The target was a terminase sequence from a viral metagenome, possibly one domain of a longer protein. Terminases are the motors that pack DNA into viral capsids. The binder was a nanobody, and both chains are numbered sequentially from their first residue.

Target sequence: MKLTNGEIFEAKMALDKLIEKELPVLTSYKLAQIGLKINEQAGIIENVRNGLIRKYGEKDKDNPQGLRVKEGTENFTKFVEEFNELMMQEVEVVIEKIEIPAGELTIEPKTLMPLVKLIEVK

Starting nanobody sequence: QVQLVESGGGLVQSGDSLRLSCTASGRFSGIINDGWYRQAPGKRRELVADISYDGSTSYADSVKGRFTISRDNTKDTVYLQMNSLKPEDTAVYYCNAELFHPPVRYWGKGTQVTVSS

Here is the predicted structure of the unmutated complex.
């Protein structure tokens, strides 16, 4: 299926919340399989983001071992523009939508929304 | 907008334990890093501990083995368990959250921790 990098990262954040729940073994297995595929692409997104932080970042005064892109600077604007371009790109992900019985899942709407392309609740 | 509210600070004796809590609220998604910082009188604010969205943690050398950062994503809450407290740990403790995009940091207003001898 085709997902934008933005959709992929939102799905990752939602899946990370969902995986903390105690779920039936088969449901947990299906979610873990989707999670592996999503995490592969999320890792690429993070690597690109880290590259942009190295390009536009400066020494972090509150953590001298790290870099940050300082709000209110020209470099912050450039970071946001370049990263927006990445996040709008579509990527082909080899994932089949899974079905989960309605009785097996209690989930907040804000957590379900990023997953609607990946999960169907019946 | 993210709002961070710390709790759990106070006055304790050397050797005691405290647990700080930081609850996030407001319209936000995509926090990539949560952290605890502290500022003692006359000193710079310094990182104490952080936890990334994947669960990886790091600690300042001065607190390793005594402090533990943890997160409960179902409550949008980050904890700092502080054991074997020393007078040198006396500071205002601030929680911090960093968004994935845009990479904005949010700060709480701080909670005082005072460790007496």
């Amino acid at each position: 299926m085709k997902l934008t990098n933005g959709e992929i990262f939102e799905a990752k954040m939602a899946l990370d919340k969902l995986i903390e729940k105690e779920l039936p073994v088969l449901t947990s297995y299906k979610l873990a399989q989707i999670g592996l595929k999503i995490n592969e692409q999320a890792g690429i997104i993070e690597n690109v983001r880290n590259g942009l932080i190295r390009k536009y970042g400066e020494k972090d005064k509150d953590n001298p071992q790290g870099l940050r892109v300082k709000e209110g600077t020209e470099n912050f604007t450039k970071f946001v523009e370049e990263f927006n371009e990445l996040m709008m790109q579509e990527v082909e992900v080899v994932i089949e939508k899974i079905e989960i019985p309605a009785g097996e899942l209690t989930i907040e709407p804000k957590t379900l929304m990023p997953l609607v392309k990946l999960i169907e609740v019946k | 907008q993210v709002q961070l509210v710390e709790s759990g600070g106070g006055l304790v004796q050397s050797g005691d334990s405290l647990r700080l809590s930081c609850t996030a609220s407001g319209r936000f998604s995509g926090i990539i890093n949560d952290g605890w910082y502290r500022q003692a009188p006359g000193k710079r604010r310094e990182l104490v501990a952080d936890i990334s969205y994947d669960g990886s943690t790091s600690y300042a050398d001065s607190v390793k083995g005594r402090f533990t950062i943890s997160r409960d994503n179902t409550k949008d809450t980050v904890y700092l368990q502080m054991n074997s407290l020393k007078p040198e740990d006396t500071a205002v403790y601030y929680c911090n959250a960093e968004l994935f995009h845009p990479p904005v940091r949010y700060w709480g207003k701080g909670t005082q921790v005072t460790v007496s001898s």

The site on the target was mostly helical. Its nonpolar part included F9, M13, I45, F76, F79, V80, F83 and M87. Charged residues lay among and around these: E10, K17, E20, E46, R49 and K110 on helices, and D62, R68 and E71 in loops.

In the starting model, the nanobody's third loop (CDR3) supplied much of the contact. Its F100 packed among the target's F9, I45, R49, F83 and M87, its H101 H-bonded to N84, and its E98 and R105 formed salt bridges with the target's R49 and D60. From CDR2, Y53 reached F9, K12, M13 and E46, while the framework residue R45 paired with D62. Every structure here was modelled and every effect on binding was computed from such models, so each outcome is a prediction and not a measurement.

In each round, one or two changes were made to the parent, the best design so far.

## Round 1: Y53W and H101I

Y53W in CDR2 and H101I in CDR3 were made together, and the pair was predicted to weaken binding greatly. The parent was kept. Y53 had packed on the target's F9, K12, M13 and E46 and H-bonded to E46; H101 had packed on V80, F83 and N84 and H-bonded to N84. The variant gave no reliable pose, so its new contacts cannot be read. Isoleucine cannot form a side-chain H-bond, which may have contributed, but the two effects cannot be separated.

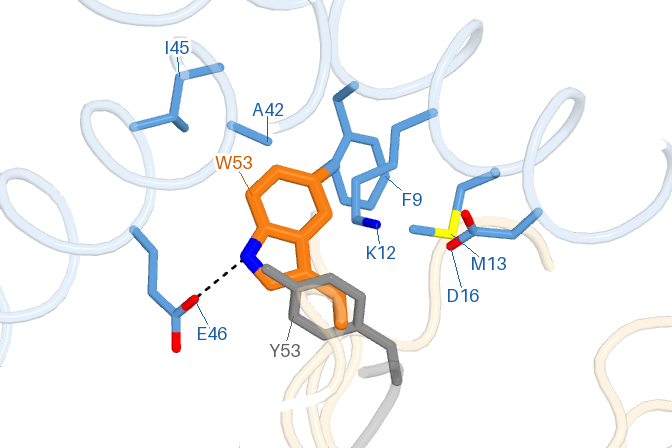
Close-up of Y53W, with the old side chain gray, the new one orange and target residues F9, K12, M13, D16, A42, I45 and E46 blue. Only one of the repeated predictions is pictured each time, with dashes for its possible hydrogen bonds; the text counts only contacts that most of the models share.

## Round 2: F100L

F100L, a single change in CDR3, was much less likely to bind, by the model, and was not carried forward. The parent's F100 packed on the target's F9, I45, R49, F83 and M87, while its backbone H-bonded to R49. Leucine is also nonpolar, but it is smaller and has no aromatic ring, so it probably filled this mostly nonpolar pocket less well. The model did not place it with confidence.

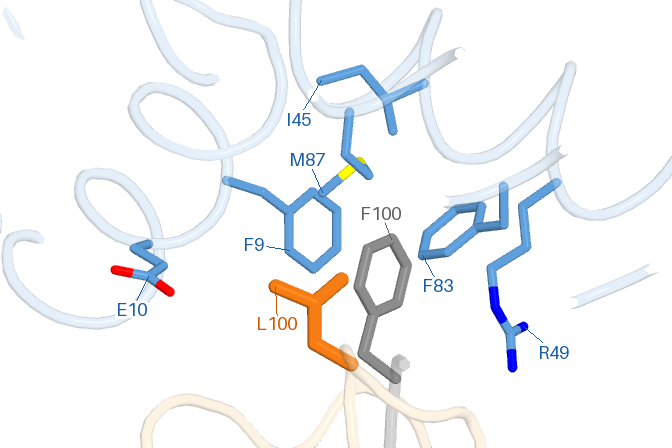
Close-up of F100L with target residues F9, E10, I45, R49, F83 and M87.

## Round 3: F100V and H101W

F100V and H101W altered neighbouring CDR3 residues, and together they were predicted to weaken binding by a wide margin. The parent remained F100 and H101. Valine is much smaller than the phenylalanine that had packed among the target's F9, I45, F83 and M87, which may have left that area underfilled. Tryptophan replaced the histidine that had H-bonded to N84. With no trustworthy pose and two changes at once, the loss cannot be divided between them.

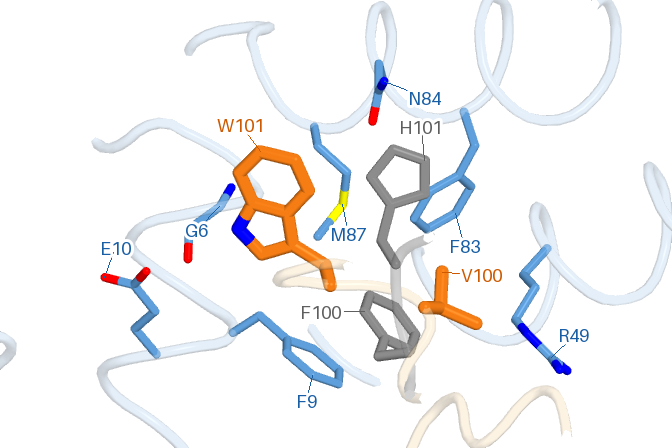
Close-up of F100V and H101W with target residues G6, F9, E10, R49, F83, N84 and M87.

## Round 4: I31Y and R105N

I31Y in CDR1 was combined with R105N in CDR3, and the model rated the double variant far less likely to bind. Neither change was kept. I31 had only grazed the target's M13. R105 had been busier, with a salt bridge to D60, packing on R68 and a backbone H-bond to E71. Asparagine is shorter and uncharged, so the salt bridge could not survive, though the repulsion between R105 and R68 would also have gone. The uncertain pose leaves each residue's share open.

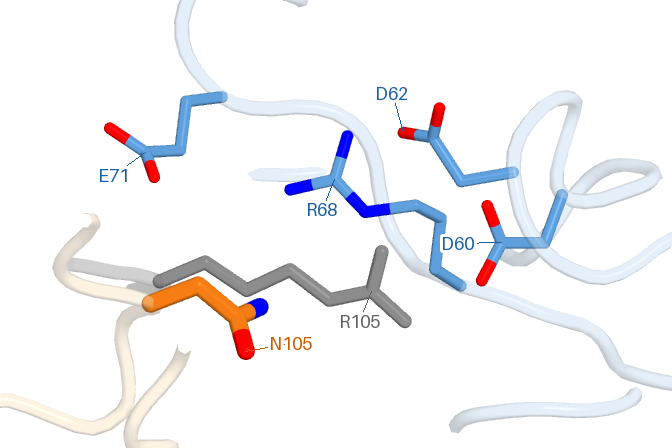
Close-up of R105N, laid onto the earlier design's pose, with target residues D60, D62, R68 and E71.

## Round 5: F100M and P103Y

F100M and P103Y, both in CDR3, were together predicted to weaken binding, and the parent stayed in place. M100 kept packing on the target's F9, F83 and M87 but lost I45, R49 and its backbone H-bond to R49. Y103 gained ground, adding V80 and F83 to the F76 and F79 already touched by P103, plus a backbone H-bond to N84. The whole pose shifted, however, and R45 lost its salt bridge with D62. The local gains at 103 apparently did not make up for losses elsewhere.

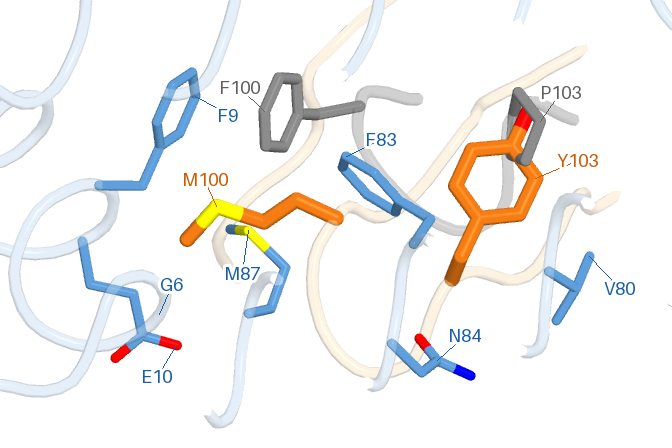
Close-up of F100M and P103Y with target residues G6, F9, E10, V80, F83, N84 and M87.

## Round 6: H101M

H101M, tested alone, was less likely to bind, by the model, so H101 was retained. The methionine still packed on the target's F83 and N84, but the packing on V80 and the H-bond to N84 were gone. Methionine is nonpolar and cannot replace histidine's side-chain H-bond, a likely reason for the decline.

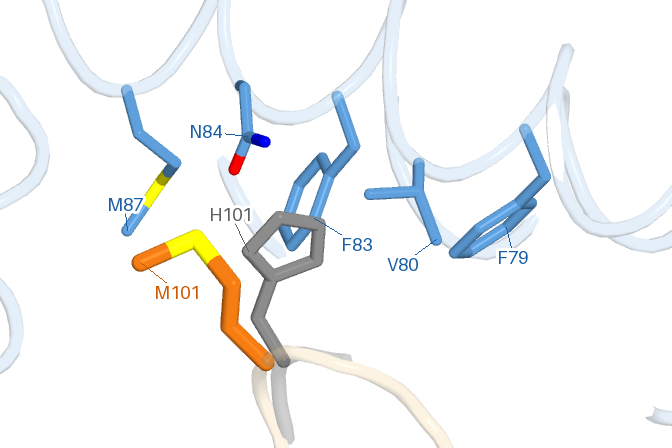
Close-up of H101M with target residues F79, V80, F83, N84 and M87.

## Round 7: I31T and Y53E

I31T in CDR1 and Y53E in CDR2 were introduced together, with a large predicted loss of binding. Both were dropped. I31 had made little contact, whereas Y53 had packed on the target's F9, K12, M13 and E46 and H-bonded to E46. A glutamate at 53 would bring negative charge towards E46, which probably disfavoured it, although K12 was also nearby. No dependable pose emerged to test that reading or to isolate I31T.

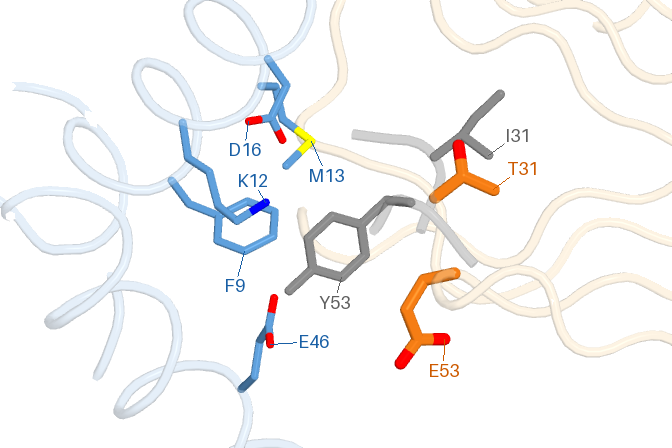
Close-up of Y53E and I31T with target residues F9, K12, M13, D16 and E46.

## Round 8: I32Y

I32Y, in CDR1, was predicted to strengthen binding and became part of the parent. I32 had done little more than brush the target's R49. Y32 packed on F9, M13 and R49 and H-bonded to E46, while the binder's F100 also gained packing on M13. One salt bridge, between the binder's D76 and the target's K17, was lost. Tyrosine probably suited this mixed surface because its ring can pack while its hydroxyl serves the polar edge.

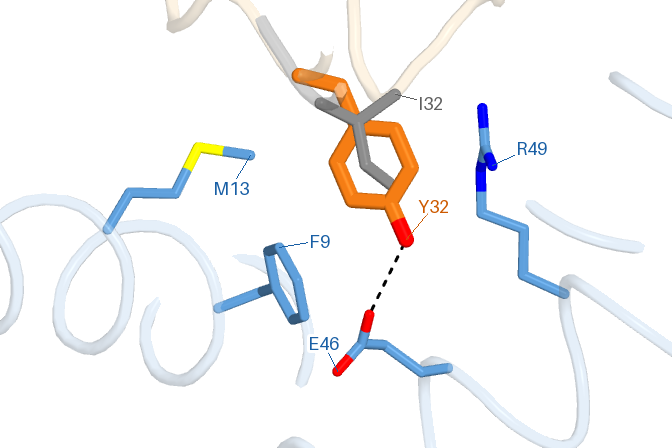
Close-up of I32Y with target residues F9, M13, E46 and R49.

## Round 9: D54S

D54S, in CDR2, was less likely to bind than the new parent, by the model, and D54 stayed. The aspartate had only just reached the target's D16, and the serine made no steady contact. Losing a negative charge beside D16 might have been expected to help, so the local contacts do not explain the result. Elsewhere, Y32 no longer packed on F9, nor F100 on M13, but why these shifted is unclear.

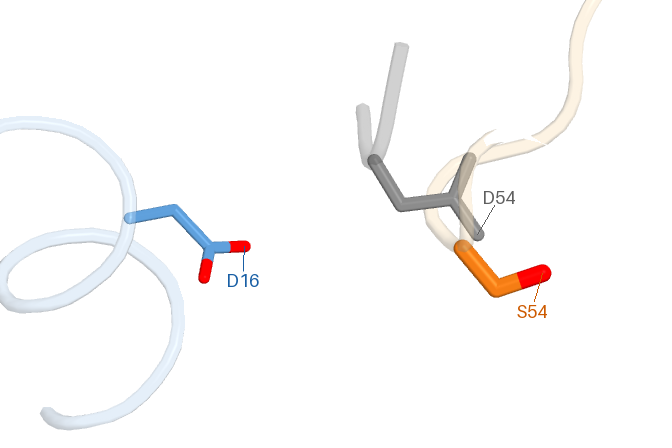
Close-up of D54S with target residue D16.

## Round 10: N33I and R105Q

N33I in CDR1 and R105Q in CDR3 were made together, and binding was predicted to weaken sharply. The parent kept N33 and R105. Neither N33 nor I33 held a steady contact with the target. Q105 still packed on R68 but lost the salt bridges with D60 and D62 and the backbone H-bond to E71; Y32 and Y53 also lost some packing. An uncharged glutamine cannot form salt bridges, but the pair alone does not show which change mattered more.

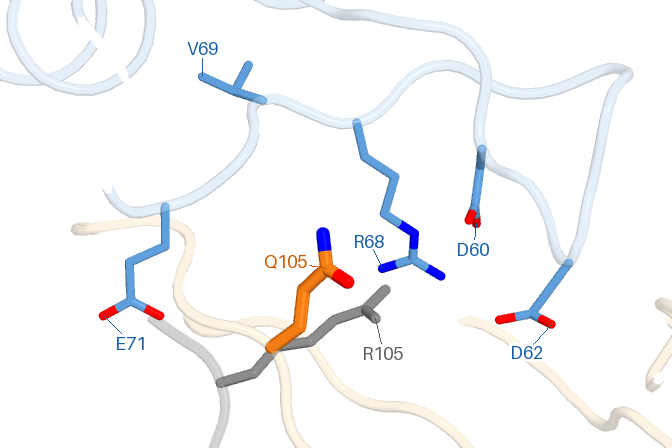
Close-up of R105Q with target residues D60, D62, R68, V69 and E71.

## Round 11: R105Q

R105Q was then made without N33I, and predicted binding was essentially unchanged; the parent kept R105. Q105 again gave up the salt bridges with the target's D60 and D62, but it H-bonded to R68, packed on it and preserved the backbone H-bond to E71. Removing the like charge facing R68 may have offset the lost salt bridges. The comparison also suggests that N33I was largely responsible for the preceding drop, even though its contacts do not show how.

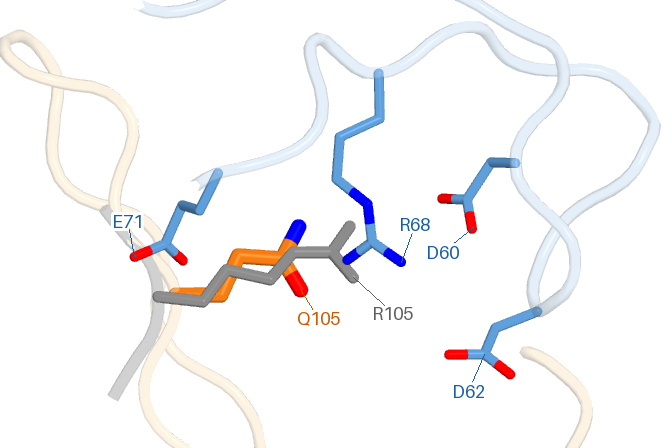
Close-up of R105Q, made alone, with target residues D60, D62, R68 and E71.

## Round 12: P102V

P102V, in CDR3, was much less likely to bind, by the model, and was set aside. Locally this was surprising: P102 had lightly touched the target's F76 and V80, and V102 packed properly on V80. The damage appeared elsewhere. L47 lost its backbone H-bond with D62, D76 its salt bridge with K110, and Y32 its packing on F9. Those losses may have outweighed the small nonpolar gain.

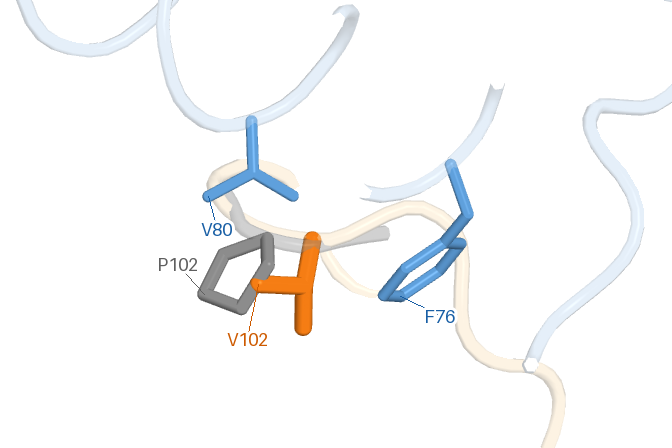
Close-up of P102V with target residues F76 and V80.

## Round 13: H101T and P102S

H101T and P102S, adjacent in CDR3, were together predicted to weaken binding severely, leaving the parent unaltered. H101 had packed on the target's V80, F83 and N84 and H-bonded to N84, while P102 had made slight contact with F76 and V80. Threonine is polar but smaller than histidine, so it may have covered less of this surface. The model offered no secure pose, and the contributions remain entangled.

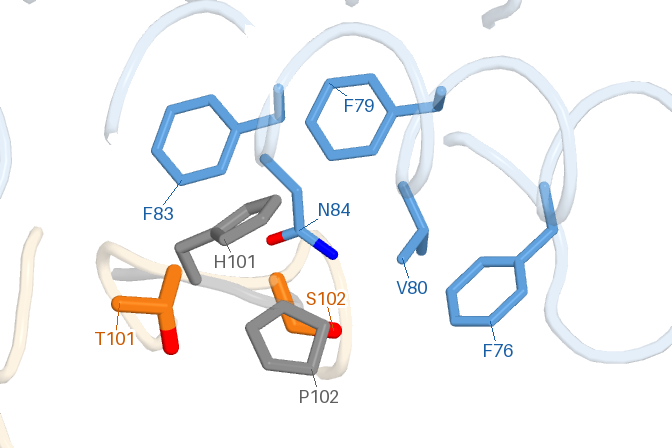
Close-up of H101T and P102S with target residues F76, F79, V80, F83 and N84.

## Round 14: D54E

D54E, in CDR2, left predicted binding about where it was, and the parent retained D54. The longer glutamate formed a salt bridge with the target's K12, which the aspartate had not. It also lay near D16 and E46, both negative like itself. The attraction and the repulsion plausibly cancelled.

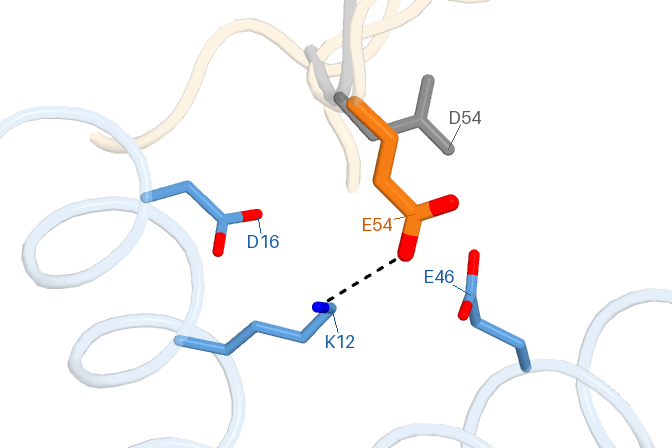
Close-up of D54E with target residues K12, D16 and E46.

## Round 15: Y32E and Y53L

Y32E in CDR1 and Y53L in CDR2 were combined, and the double variant was far less likely to bind, by the model. Both tyrosines stayed. E32 formed a salt bridge with the target's R49 but lost its packing on F9 and M13 and its H-bond to E46. L53 kept only M13, losing F9, K12 and E46. One new salt bridge probably could not repay the loss of two aromatic, H-bonding side chains, though the cost of each is unknown.

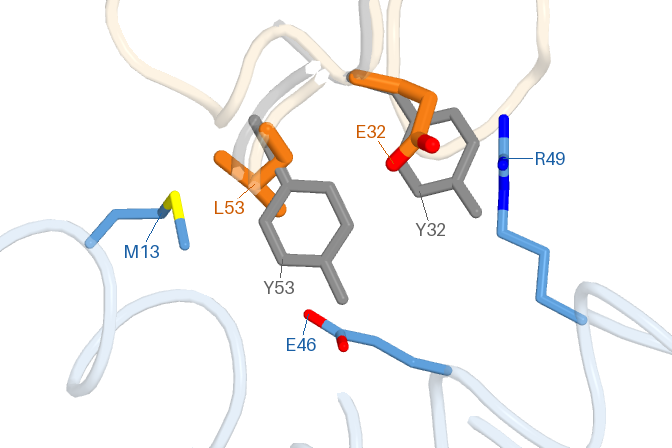
Close-up of Y53L and Y32E, with the old binder laid onto the new pose, and target residues M13, E46 and R49.

## Round 16: P103I and V104R

P103I and V104R, side by side in CDR3, were jointly predicted to weaken binding by a large amount, and neither was adopted. I103 held the target's F76 and F79 and added F83. R104, by contrast, lost the packing on E71 that V104 had made and found no steady partner, despite its opposite charge. F100 also lost its backbone H-bond to R49. The wider disturbance may explain the result better than the contacts at 103, but the pair does not settle it.

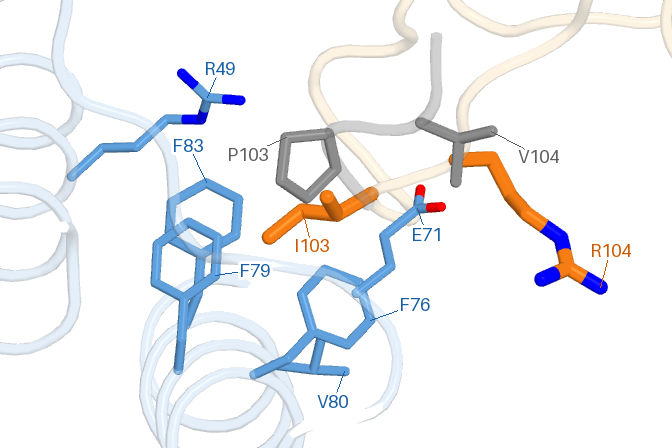
Close-up of P103I and V104R with target residues R49, E71, F76, F79, V80 and F83.

## Round 17: Y53F

Y53F, a single change in CDR2, was predicted to weaken binding, so the parent kept its tyrosine. F53 still packed on the target's F9, K12 and E46 but lost M13 and the H-bond to E46. Phenylalanine keeps the ring and lacks only the hydroxyl, which suggests that the polar group mattered here. Y32 and F100 also lost some packing, so the H-bond may not be the whole story.

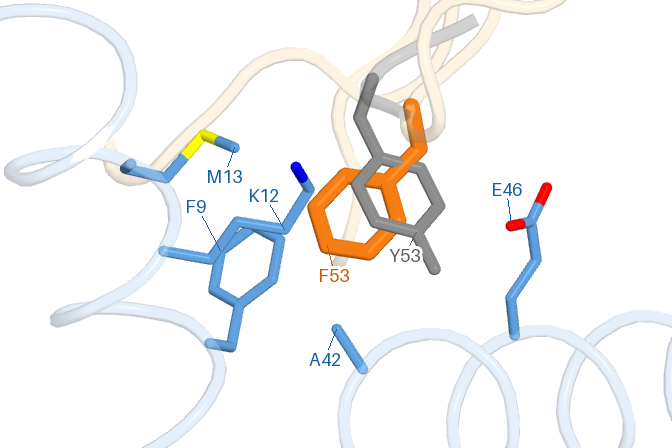
Close-up of Y53F, with the old binder laid onto the new pose, and target residues F9, K12, M13, A42 and E46.

## Round 18: G30S and R105Q

G30S in CDR1 was paired with R105Q in CDR3, and the combination was predicted to strengthen binding. Both changes entered the parent. G30 had scarcely met the target's M13; S30 packed on it and H-bonded to E10. Q105 exchanged its salt bridges with D60 and D62 for an H-bond to R68, and the binder's E98 gained a salt bridge with R68. Since R105Q alone had been neutral, serine's added polar side chain probably accounts for much of the gain, though the two changes may also have worked together.

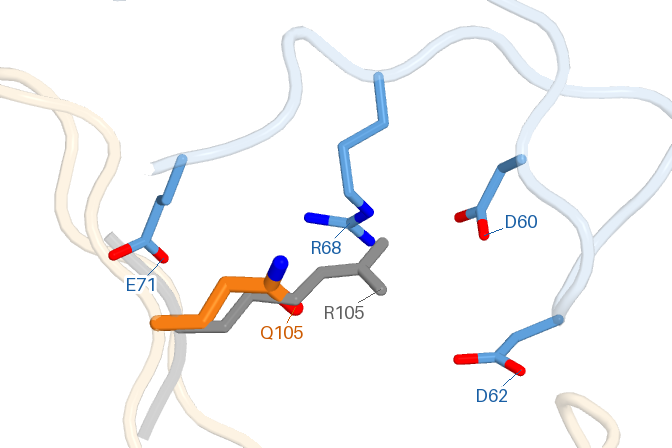
Close-up of R105Q with target residues D60, D62, R68 and E71.

## Round 19: L99G

L99G, in CDR3, was much less likely to bind, by the model, and L99 was kept. The leucine had only skimmed the target's R49, and G99 even gained a backbone H-bond to it. Meanwhile, E98 lost its salt bridge with R68 and Q105 its H-bond to the same residue. Glycine removes the whole bulky side chain, which may have unsettled neighbouring residues, but the contacts explain only part of so large a drop.

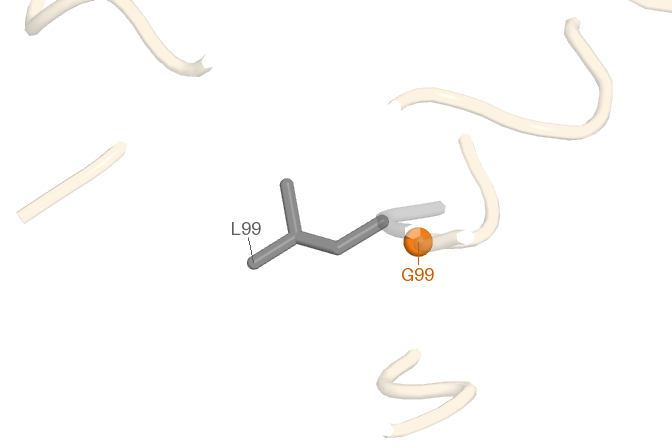
Close-up of L99G, with no target residue close enough to be drawn.

## The final design and what the target favours

The best design was the parent from round 18, carrying G30S, I32Y and R105Q. It was predicted to bind far better than the starting nanobody, with a confidently modelled interface.

Final nanobody sequence: QVQLVESGGGLVQSGDSLRLSCTASGRFSSIYNDGWYRQAPGKRRELVADISYDGSTSYADSVKGRFTISRDNTKDTVYLQMNSLKPEDTAVYYCNAELFHPPVQYWGKGTQVTVSS

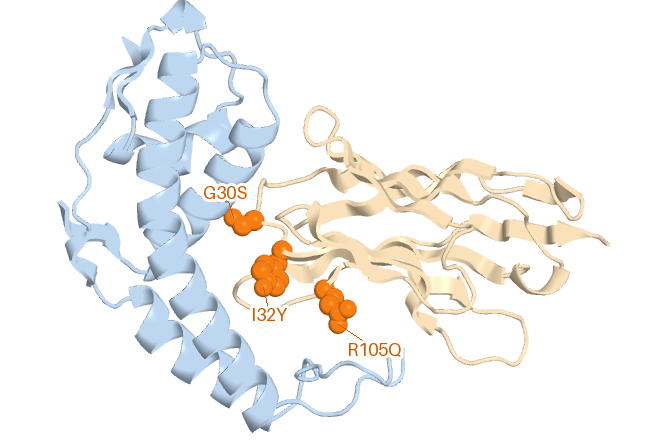
The whole final complex, with the target pale blue, the binder pale orange and the side chains that differ from the start shown as orange spheres.

The predictions favoured a large aromatic at binder position 100, set among the target's F9, I45, F83 and M87. Leucine alone fared much worse there, and valine and methionine failed in company with other changes. Position 101 favoured histidine, which combined packing with an H-bond to N84; methionine alone was weaker, and isoleucine, tryptophan and threonine appeared only in unfavourable pairs.

Near the target's E46, tyrosine was favoured at both 32 and 53, where a ring could pack and a hydroxyl could meet polar surroundings. Losing the hydroxyl at 53 was costly by itself. Glutamate at either position came only in poor pairs, so caution about adding negative charge there is reasonable but not isolated. Serine at 30 looked useful for reaching E10, although it was tested only with R105Q.

At 105, facing R68, arginine and glutamine were about equal, so a positive charge was not essential. At 54, glutamate matched aspartate while serine was worse, for reasons the contacts leave unclear. Residues with little contact also deserved care: L99G and P102V were each strongly unfavourable alone, and N33I probably was too. For this target, the predictions favour keeping the CDR3 framework of L99, F100, H101 and P102, and adding contacts from CDR1 with side chains that can both pack and H-bond.